# Reading an antibody interface with a Fic family protein

Target, a Fic family protein from Pseudomonadota: MREAGDTDQVSDQVKMLLEAIGNSELSGSELMNALGFSHRPTFRANYLNPAMESGWLDRTQPGSPRSPTQRYRLSEKARIWLQTRNEA

Starting antibody, heavy and light variable domains: VH: QVQLVESGGGVVQPGRSLRLSCAASGFDFRKQAIHWVRQAPGKGLEWVALIGAVPSHKYYADSVKGRFTISRDNSKNTVYLQVNTLRAEDTALYYCARLAPYTEYQDSIGFEYWGQGTLVTVSS VL: QSVLTQPPSVSAAPGQMVTISCSGSSSNIGRYGVSWYQHLPGTAPKLLIYDNNKRLSGIPDRFSGSKSGTSVTLGITGLQTGDEADYYCGTQDLSIPLHVFGGGTKLTVL

Predicted starting complex, target first:
Amino acid sequence: MREAGDTDQVSDQVKMLLEAIGNSELSGSELMNALGFSHRPTFRANYLNPAMESGWLDRTQPGSPRSPTQRYRLSEKARIWLQTRNEA
Amino acid sequence: QVQLVESGGGVVQPGRSLRLSCAASGFDFRKQAIHWVRQAPGKGLEWVALIGAVPSHKYYADSVKGRFTISRDNSKNTVYLQVNTLRAEDTALYYCARLAPYTEYQDSIGFEYWGQGTLVTVSS
Amino acid sequence: QSVLTQPPSVSAAPGQMVTISCSGSSSNIGRYGVSWYQHLPGTAPKLLIYDNNKRLSGIPDRFSGSKSGTSVTLGITGLQTGDEADYYCGTQDLSIPLHVFGGGTKLTVL
């Protein structure tokens, strides 16, 4: 039995972000374009910020959180989760 | 220039199927979600479906769930809408559409790019 | 039935002004930015206004938008015969990327 089962659960919202980013780095705008969202504040509040707060995404410029060139990539936790799913 | 070109419409009997296509050019198709919007005769615009840049990311309007399937082929820059079990109320001009690109000063965007539409007529 | 409610038609003479309303709810207009589209016969819809009140580049300033609570309004001044068209409001609904449109308003320029 694995405690990892409980910690491996991801919301559909997080899955969507992880799949869209993959092995890439995307800006918030690129994510919205890829996913078909039309409203930035709610995308950030409901998808992007929660994923970062839960450790699924990393900023490429962590010292400049509001940088207009900010991009997001999968955290180590997220990469492992995605690889494990794809190999199963 | 961004272009979207629909095709595959036609006249069909109820219960039959069609595959609509949306050929895209002038942008990086692999990075963009594409939507379908339809307009029945004498009616308004109705959003139908979207497919994200990742093909598994799909959403449908309740009116078409279980009957329509959206897909994409990135090697052909084309989105498909498989319209199955067609009903009279599915008679419409079907557009594909794409949202305007975001800028750093926009909180919200709308559909800036549309095709010319392809007509589906369901009649017995 | 449209999720967003618009009057079926409006009319006015050339040079006059009209407004077109669009009413929704807290799950759409009350939460998201609204866009307005012009749909001329035989053409694709054309985006006029986005984010409630911002004109797309190239749209004349006689087109304007405003929002109050769960309702938005499109204003068109200095009416021209070429403005005769159907007009739609549209926005996202709920937190997933579902989109909804109003039922449309036919503008007749008499």

The site spans helical target residues, including M16, M32, N33, R40 and Y47, and the loop from G36 to H39. All structures and binding outcomes here come from computation, not experiment.

Antibody residues are marked heavy or light, and unmarked residues are the target's. Numbering runs sequentially along each chain. Each variant is built on, and compared with, the best design so far.

## CDR-H1 and CDR-L3

What happens when heavy K31L is paired with light S95K? Predicted binding hardly changes, so neither swap is kept. Heavy position 31 only grazes N33 and A34 with either side chain. Light S95 has a backbone hydrogen bond to Y47, whereas lysine makes no lasting contact, a loss this pair seems to tolerate.

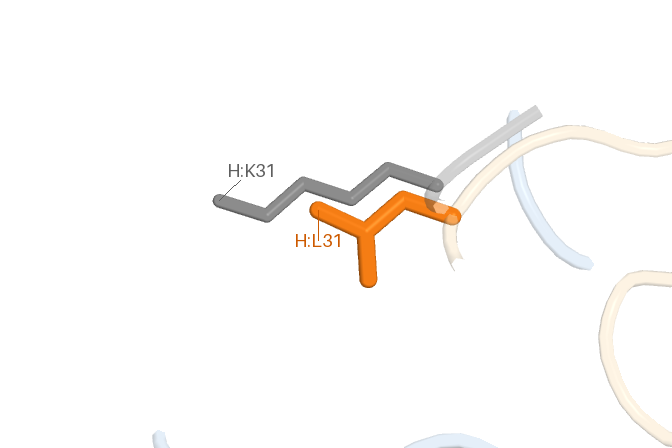
Heavy K31L has no target residue near enough to draw; close-ups show old side chains in gray, new ones in orange and target residues in blue. Here and below, any dashes link polar atoms that lie close in one sampled model; the text goes by what most predictions agree on, which may be fewer bonds.

## CDR-H3

How does heavy D107Y fare? It is predicted to bind far more weakly and is dropped. The aspartate rests against P41 and shares a backbone hydrogen bond with R40. With tyrosine, no reliable pose emerges, so crowding by the ring is only a guess.

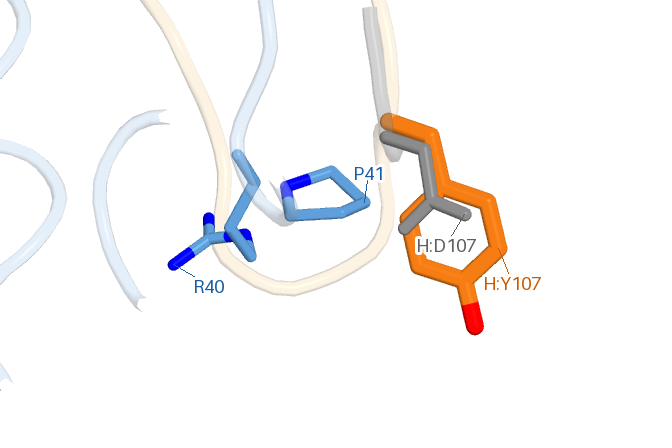
Heavy D107Y is shown with target R40 and P41.

What about heavy Q106S with heavy S108E? The pair is predicted to impair binding and is set aside. Heavy position 106 keeps its backbone bond to R40. Heavy S108 bonds to the S38 backbone; glutamate instead lies against S38 and H39, still bonding to S38, while light Q92 loses its hold on that backbone. The larger side chain may disturb this network, though neither swap is tested alone.

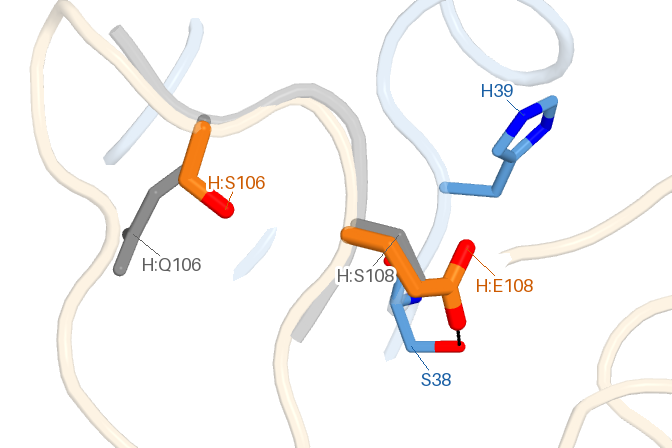
Heavy S108E and Q106S are shown with target S38 and H39.

What does heavy Y102K do? Binding is predicted to be much weaker, so tyrosine stays. Its ring lies against M32, S38 and R40, and it hydrogen-bonds to the backbone from F37 to H39. Lysine still touches M32 and S38 and bonds to F37, but loses the rest. Its positive charge probably sits poorly near R40.

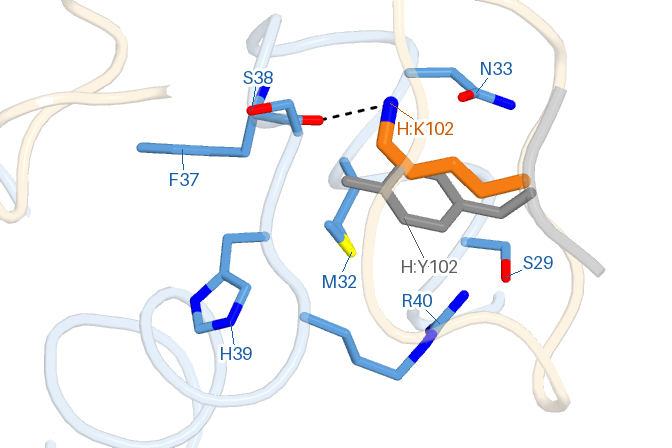
Heavy Y102K is shown with target residues including M32, F37, S38 and R40.

And heavy Y102E? Predicted binding is about level, and the swap is not adopted. Glutamate forms a salt bridge with R40, hydrogen-bonds to S29 and, through its backbone, to N33. These gains may simply offset losing tyrosine's bonds to the target loop.

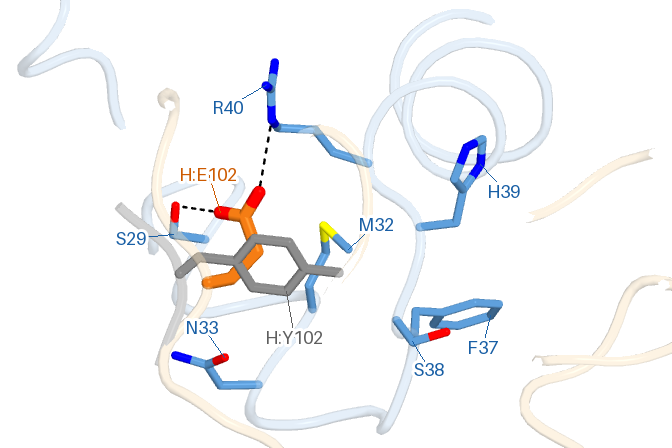
Heavy Y102E is shown with target residues including S29, M32, N33 and R40.

Where does heavy Y102Q lead? This variant is predicted to bind more tightly and becomes the best design so far. Glutamine nestles against S29, M32 and N33, makes the backbone bond to N33 and retains tyrosine's bond to the F37 backbone. A neutral amide may suit this spot because it can donate a hydrogen bond, unlike glutamate, without bringing lysine's charge.

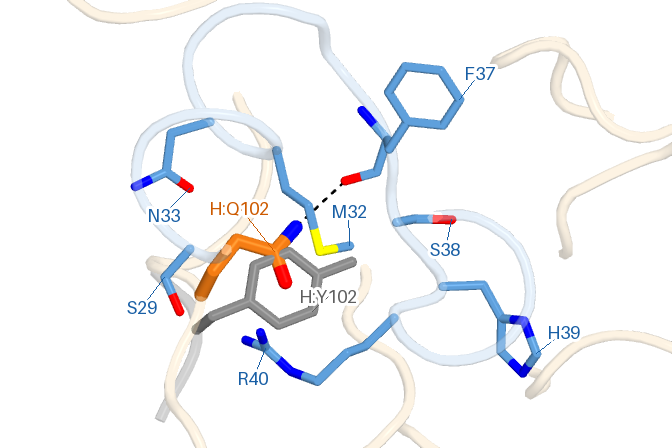
Heavy Y102Q is shown with target residues including S29, M32, N33 and F37.

## CDR-L1 and CDR-H3

What follows from light Y32F? Binding is predicted to stay much the same, and tyrosine remains. Removing the hydroxyl preserves contact with H39 but loses T42, suggesting that the latter contributes little.

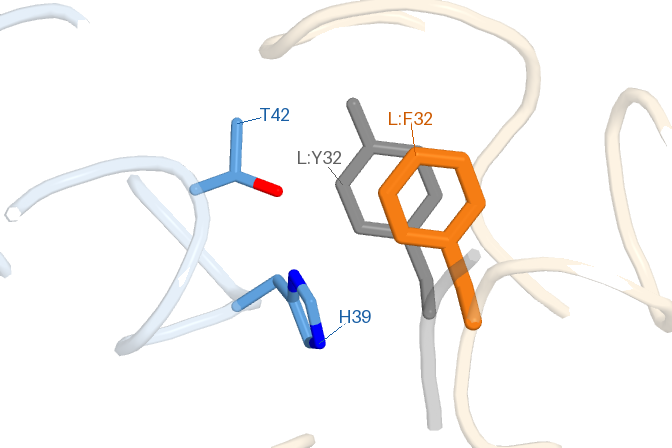
Light Y32F is shown with target H39 and T42.

How does heavy P101K compare? It leaves predicted binding essentially unchanged and is not kept. Proline and lysine both merely brush N33, which may explain why such different side chains perform alike.

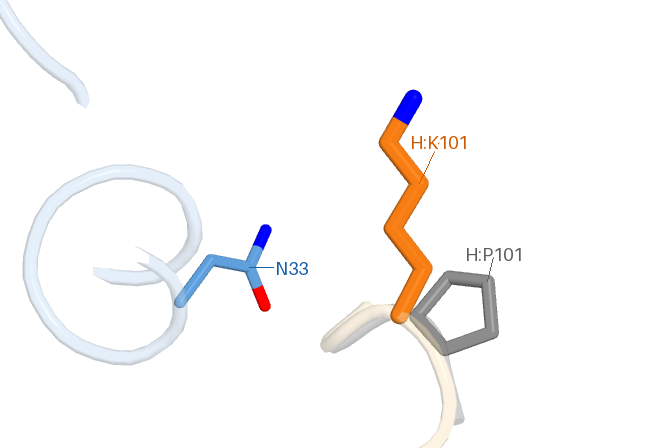
Heavy P101K is shown with target N33.

## CDR-H1 and CDR-L3 around N33 and Y47

What comes of heavy Q32F with light S95N? Together they are predicted to improve binding, and both join the best design so far. Phenylalanine sits against N33 as glutamine did, offering a broader nonpolar face. Asparagine keeps the backbone bond to Y47 and adds a hydrogen bond to N46. Heavy K31 also gains a backbone bond with A34, and heavy Y59 meets M16. Either swap, or both, could be responsible.

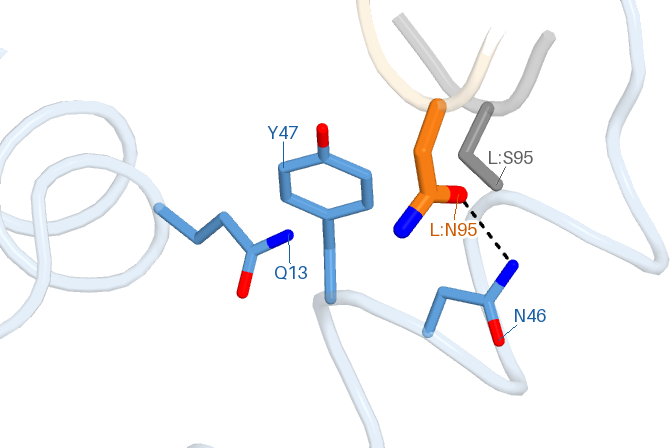
Light S95N is shown with target Q13, N46 and Y47.

What is the effect of light N95R? The variant is predicted to bind more weakly, so asparagine stays. Arginine loses the bonds to N46 and Y47 and finds no stable replacement, while heavy S108 lets go of the S38 backbone. Like lysine earlier, a long, positive side chain seems unable to settle here, but now the N46 bond is forfeited too.

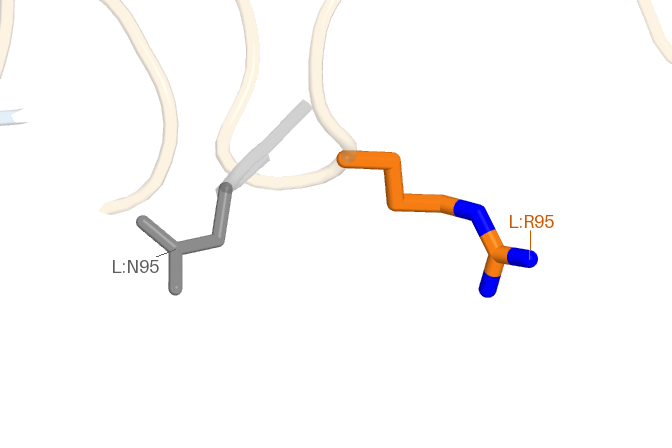
Light N95R, with the old binder overlaid on the new pose, has no target residue near enough to draw.

## CDR-H3 and CDR-L1 along the target loop

How do heavy D107N and heavy I109V perform together? Predicted binding holds steady, and neither is retained. Asparagine gives up the salt bridge that aspartate makes with R40 in the best design so far, but keeps the backbone bond and the P41 contact. Valine, like isoleucine, touches S38 and bonds to it backbone to backbone. Shape and backbone pairing appear to matter more than charge here.

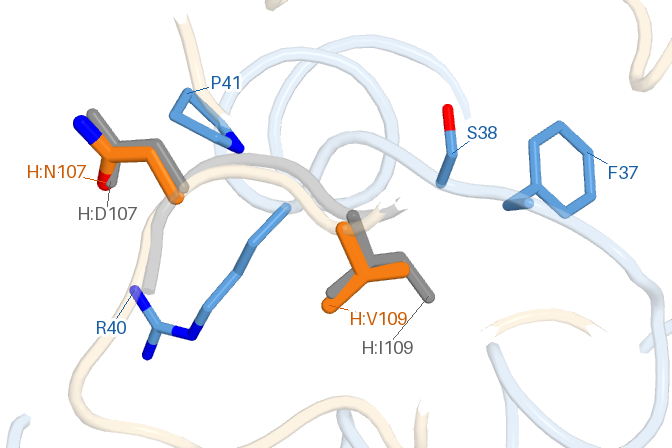
Heavy D107N and I109V are shown with target F37, S38, R40 and P41.

What if heavy I109V comes with light Y32N? Little change in binding is predicted, and the pair is left behind. Valine again preserves the S38 contacts. Asparagine still touches H39 and trades tyrosine's packing against T42 for a hydrogen bond, so a ring seems optional there.

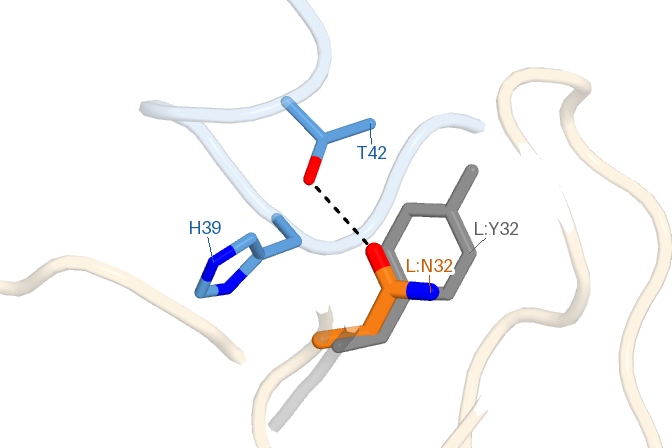
Light Y32N is shown with target H39 and T42.

What results from heavy L99H with heavy Q102G? These swaps are predicted to impair binding severely and are discarded. Histidine keeps leucine's contact with S38 but loses G36. Glycine retains the backbone bond to N33 yet has no side chain to lay against S29 and M32. Lost packing is a plausible cause, though the blame cannot be divided between the swaps.

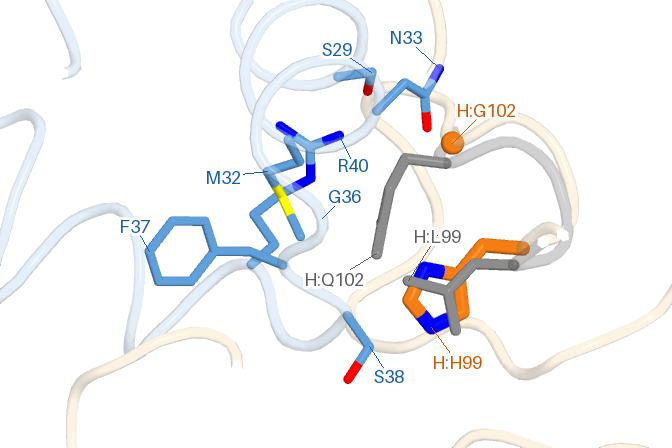
Heavy Q102G and L99H are shown with target residues including S29, M32, G36 and S38.

## CDR-H1, CDR-L3 and CDR-H2 near N33 and A34

How does heavy F32L fare alongside light P97H? The variant is predicted to bind about as well and is not taken forward. Leucine preserves the nonpolar contact with N33. Histidine only skims F37, where proline sat snugly, but light I96 now meets F37, H39 and T42, perhaps compensating.

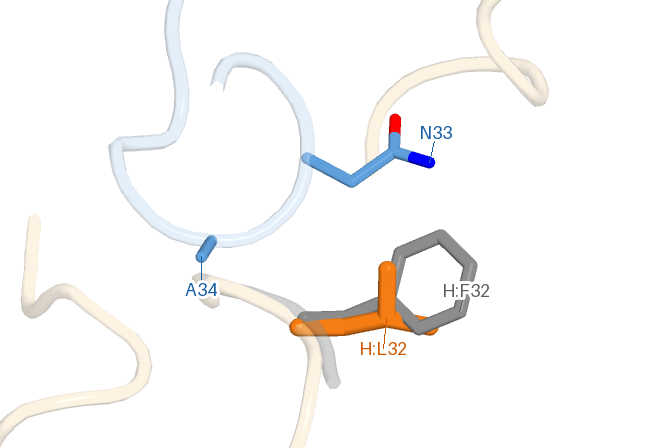
Heavy F32L is shown with target N33 and A34.

What does heavy A53S bring? It makes no clear difference to predicted binding, so alanine remains. Both small residues touch A34 and share a backbone bond with it; the added hydroxyl apparently contributes little.

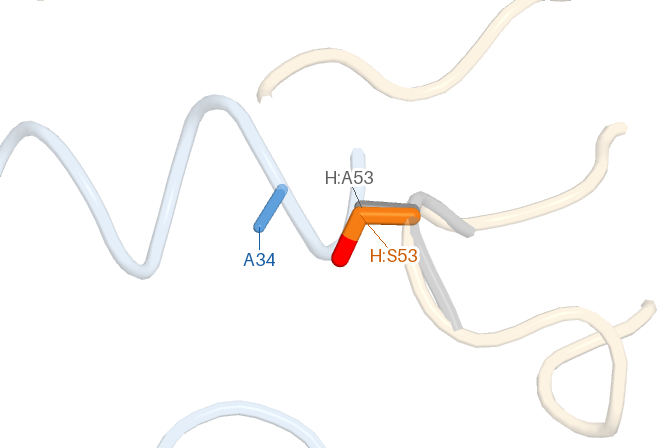
Heavy A53S is shown with target A34.

What about heavy F32K? Much weaker binding is predicted, and phenylalanine is retained. Lysine still lies against N33, while heavy K31 loses its backbone bond with A34. That bond also vanishes in the leucine variant without a penalty, so the contacts alone do not explain the drop. A positive charge may be costly in this position.

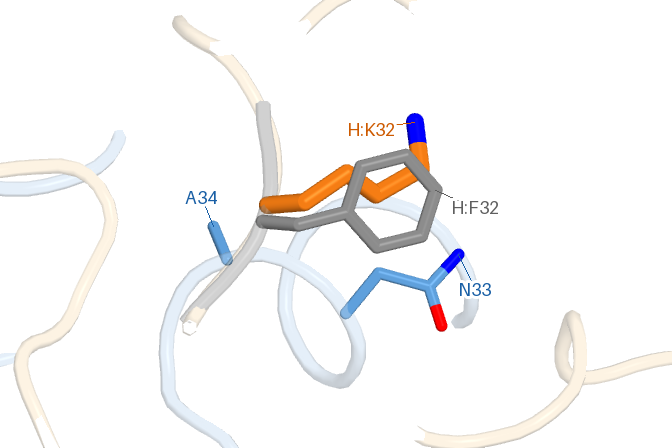
Heavy F32K is shown with target N33 and A34.

## The whole interface

The best design overall carries heavy Q32F, heavy Y102Q and light S95N. It has a confidently modelled interface and is predicted to bind far more tightly than the starting antibody.

Its sequence: VH: QVQLVESGGGVVQPGRSLRLSCAASGFDFRKFAIHWVRQAPGKGLEWVALIGAVPSHKYYADSVKGRFTISRDNSKNTVYLQVNTLRAEDTALYYCARLAPQTEYQDSIGFEYWGQGTLVTVSS VL: QSVLTQPPSVSAAPGQMVTISCSGSSSNIGRYGVSWYQHLPGTAPKLLIYDNNKRLSGIPDRFSGSKSGTSVTLGITGLQTGDEADYYCGTQDLNIPLHVFGGGTKLTVL

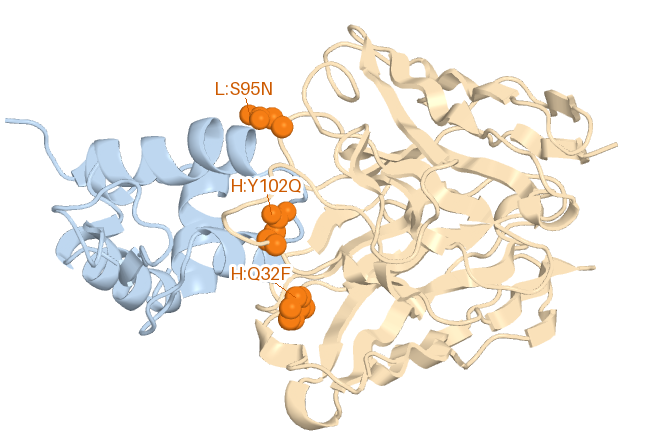
The final complex shows the target in pale blue, the binder in pale orange and side chains that differ from the start as orange spheres.

What does this target want from a binder? The predictions favor keeping the backbone hydrogen bonds from heavy A33 and A53 to N33 and A34, and from heavy D107 and I109 to R40 and S38. Among side chains, they favor glutamine at heavy 102 against S29 and M32, a nonpolar residue such as phenylalanine at heavy 32, and asparagine at light 95 beside N46 and Y47. Aspartate or asparagine fits heavy 107. Leucine at heavy 99 and serine at heavy 108 are the safer choices, although they were changed only in pairs.

The predictions leave some freedom at heavy 31, 53, 101 and 109 and at light 32. They argue against lysine at heavy 32 or 102, arginine at light 95 and tyrosine at heavy 107, and, less certainly, against stripping away the side chain at heavy 102.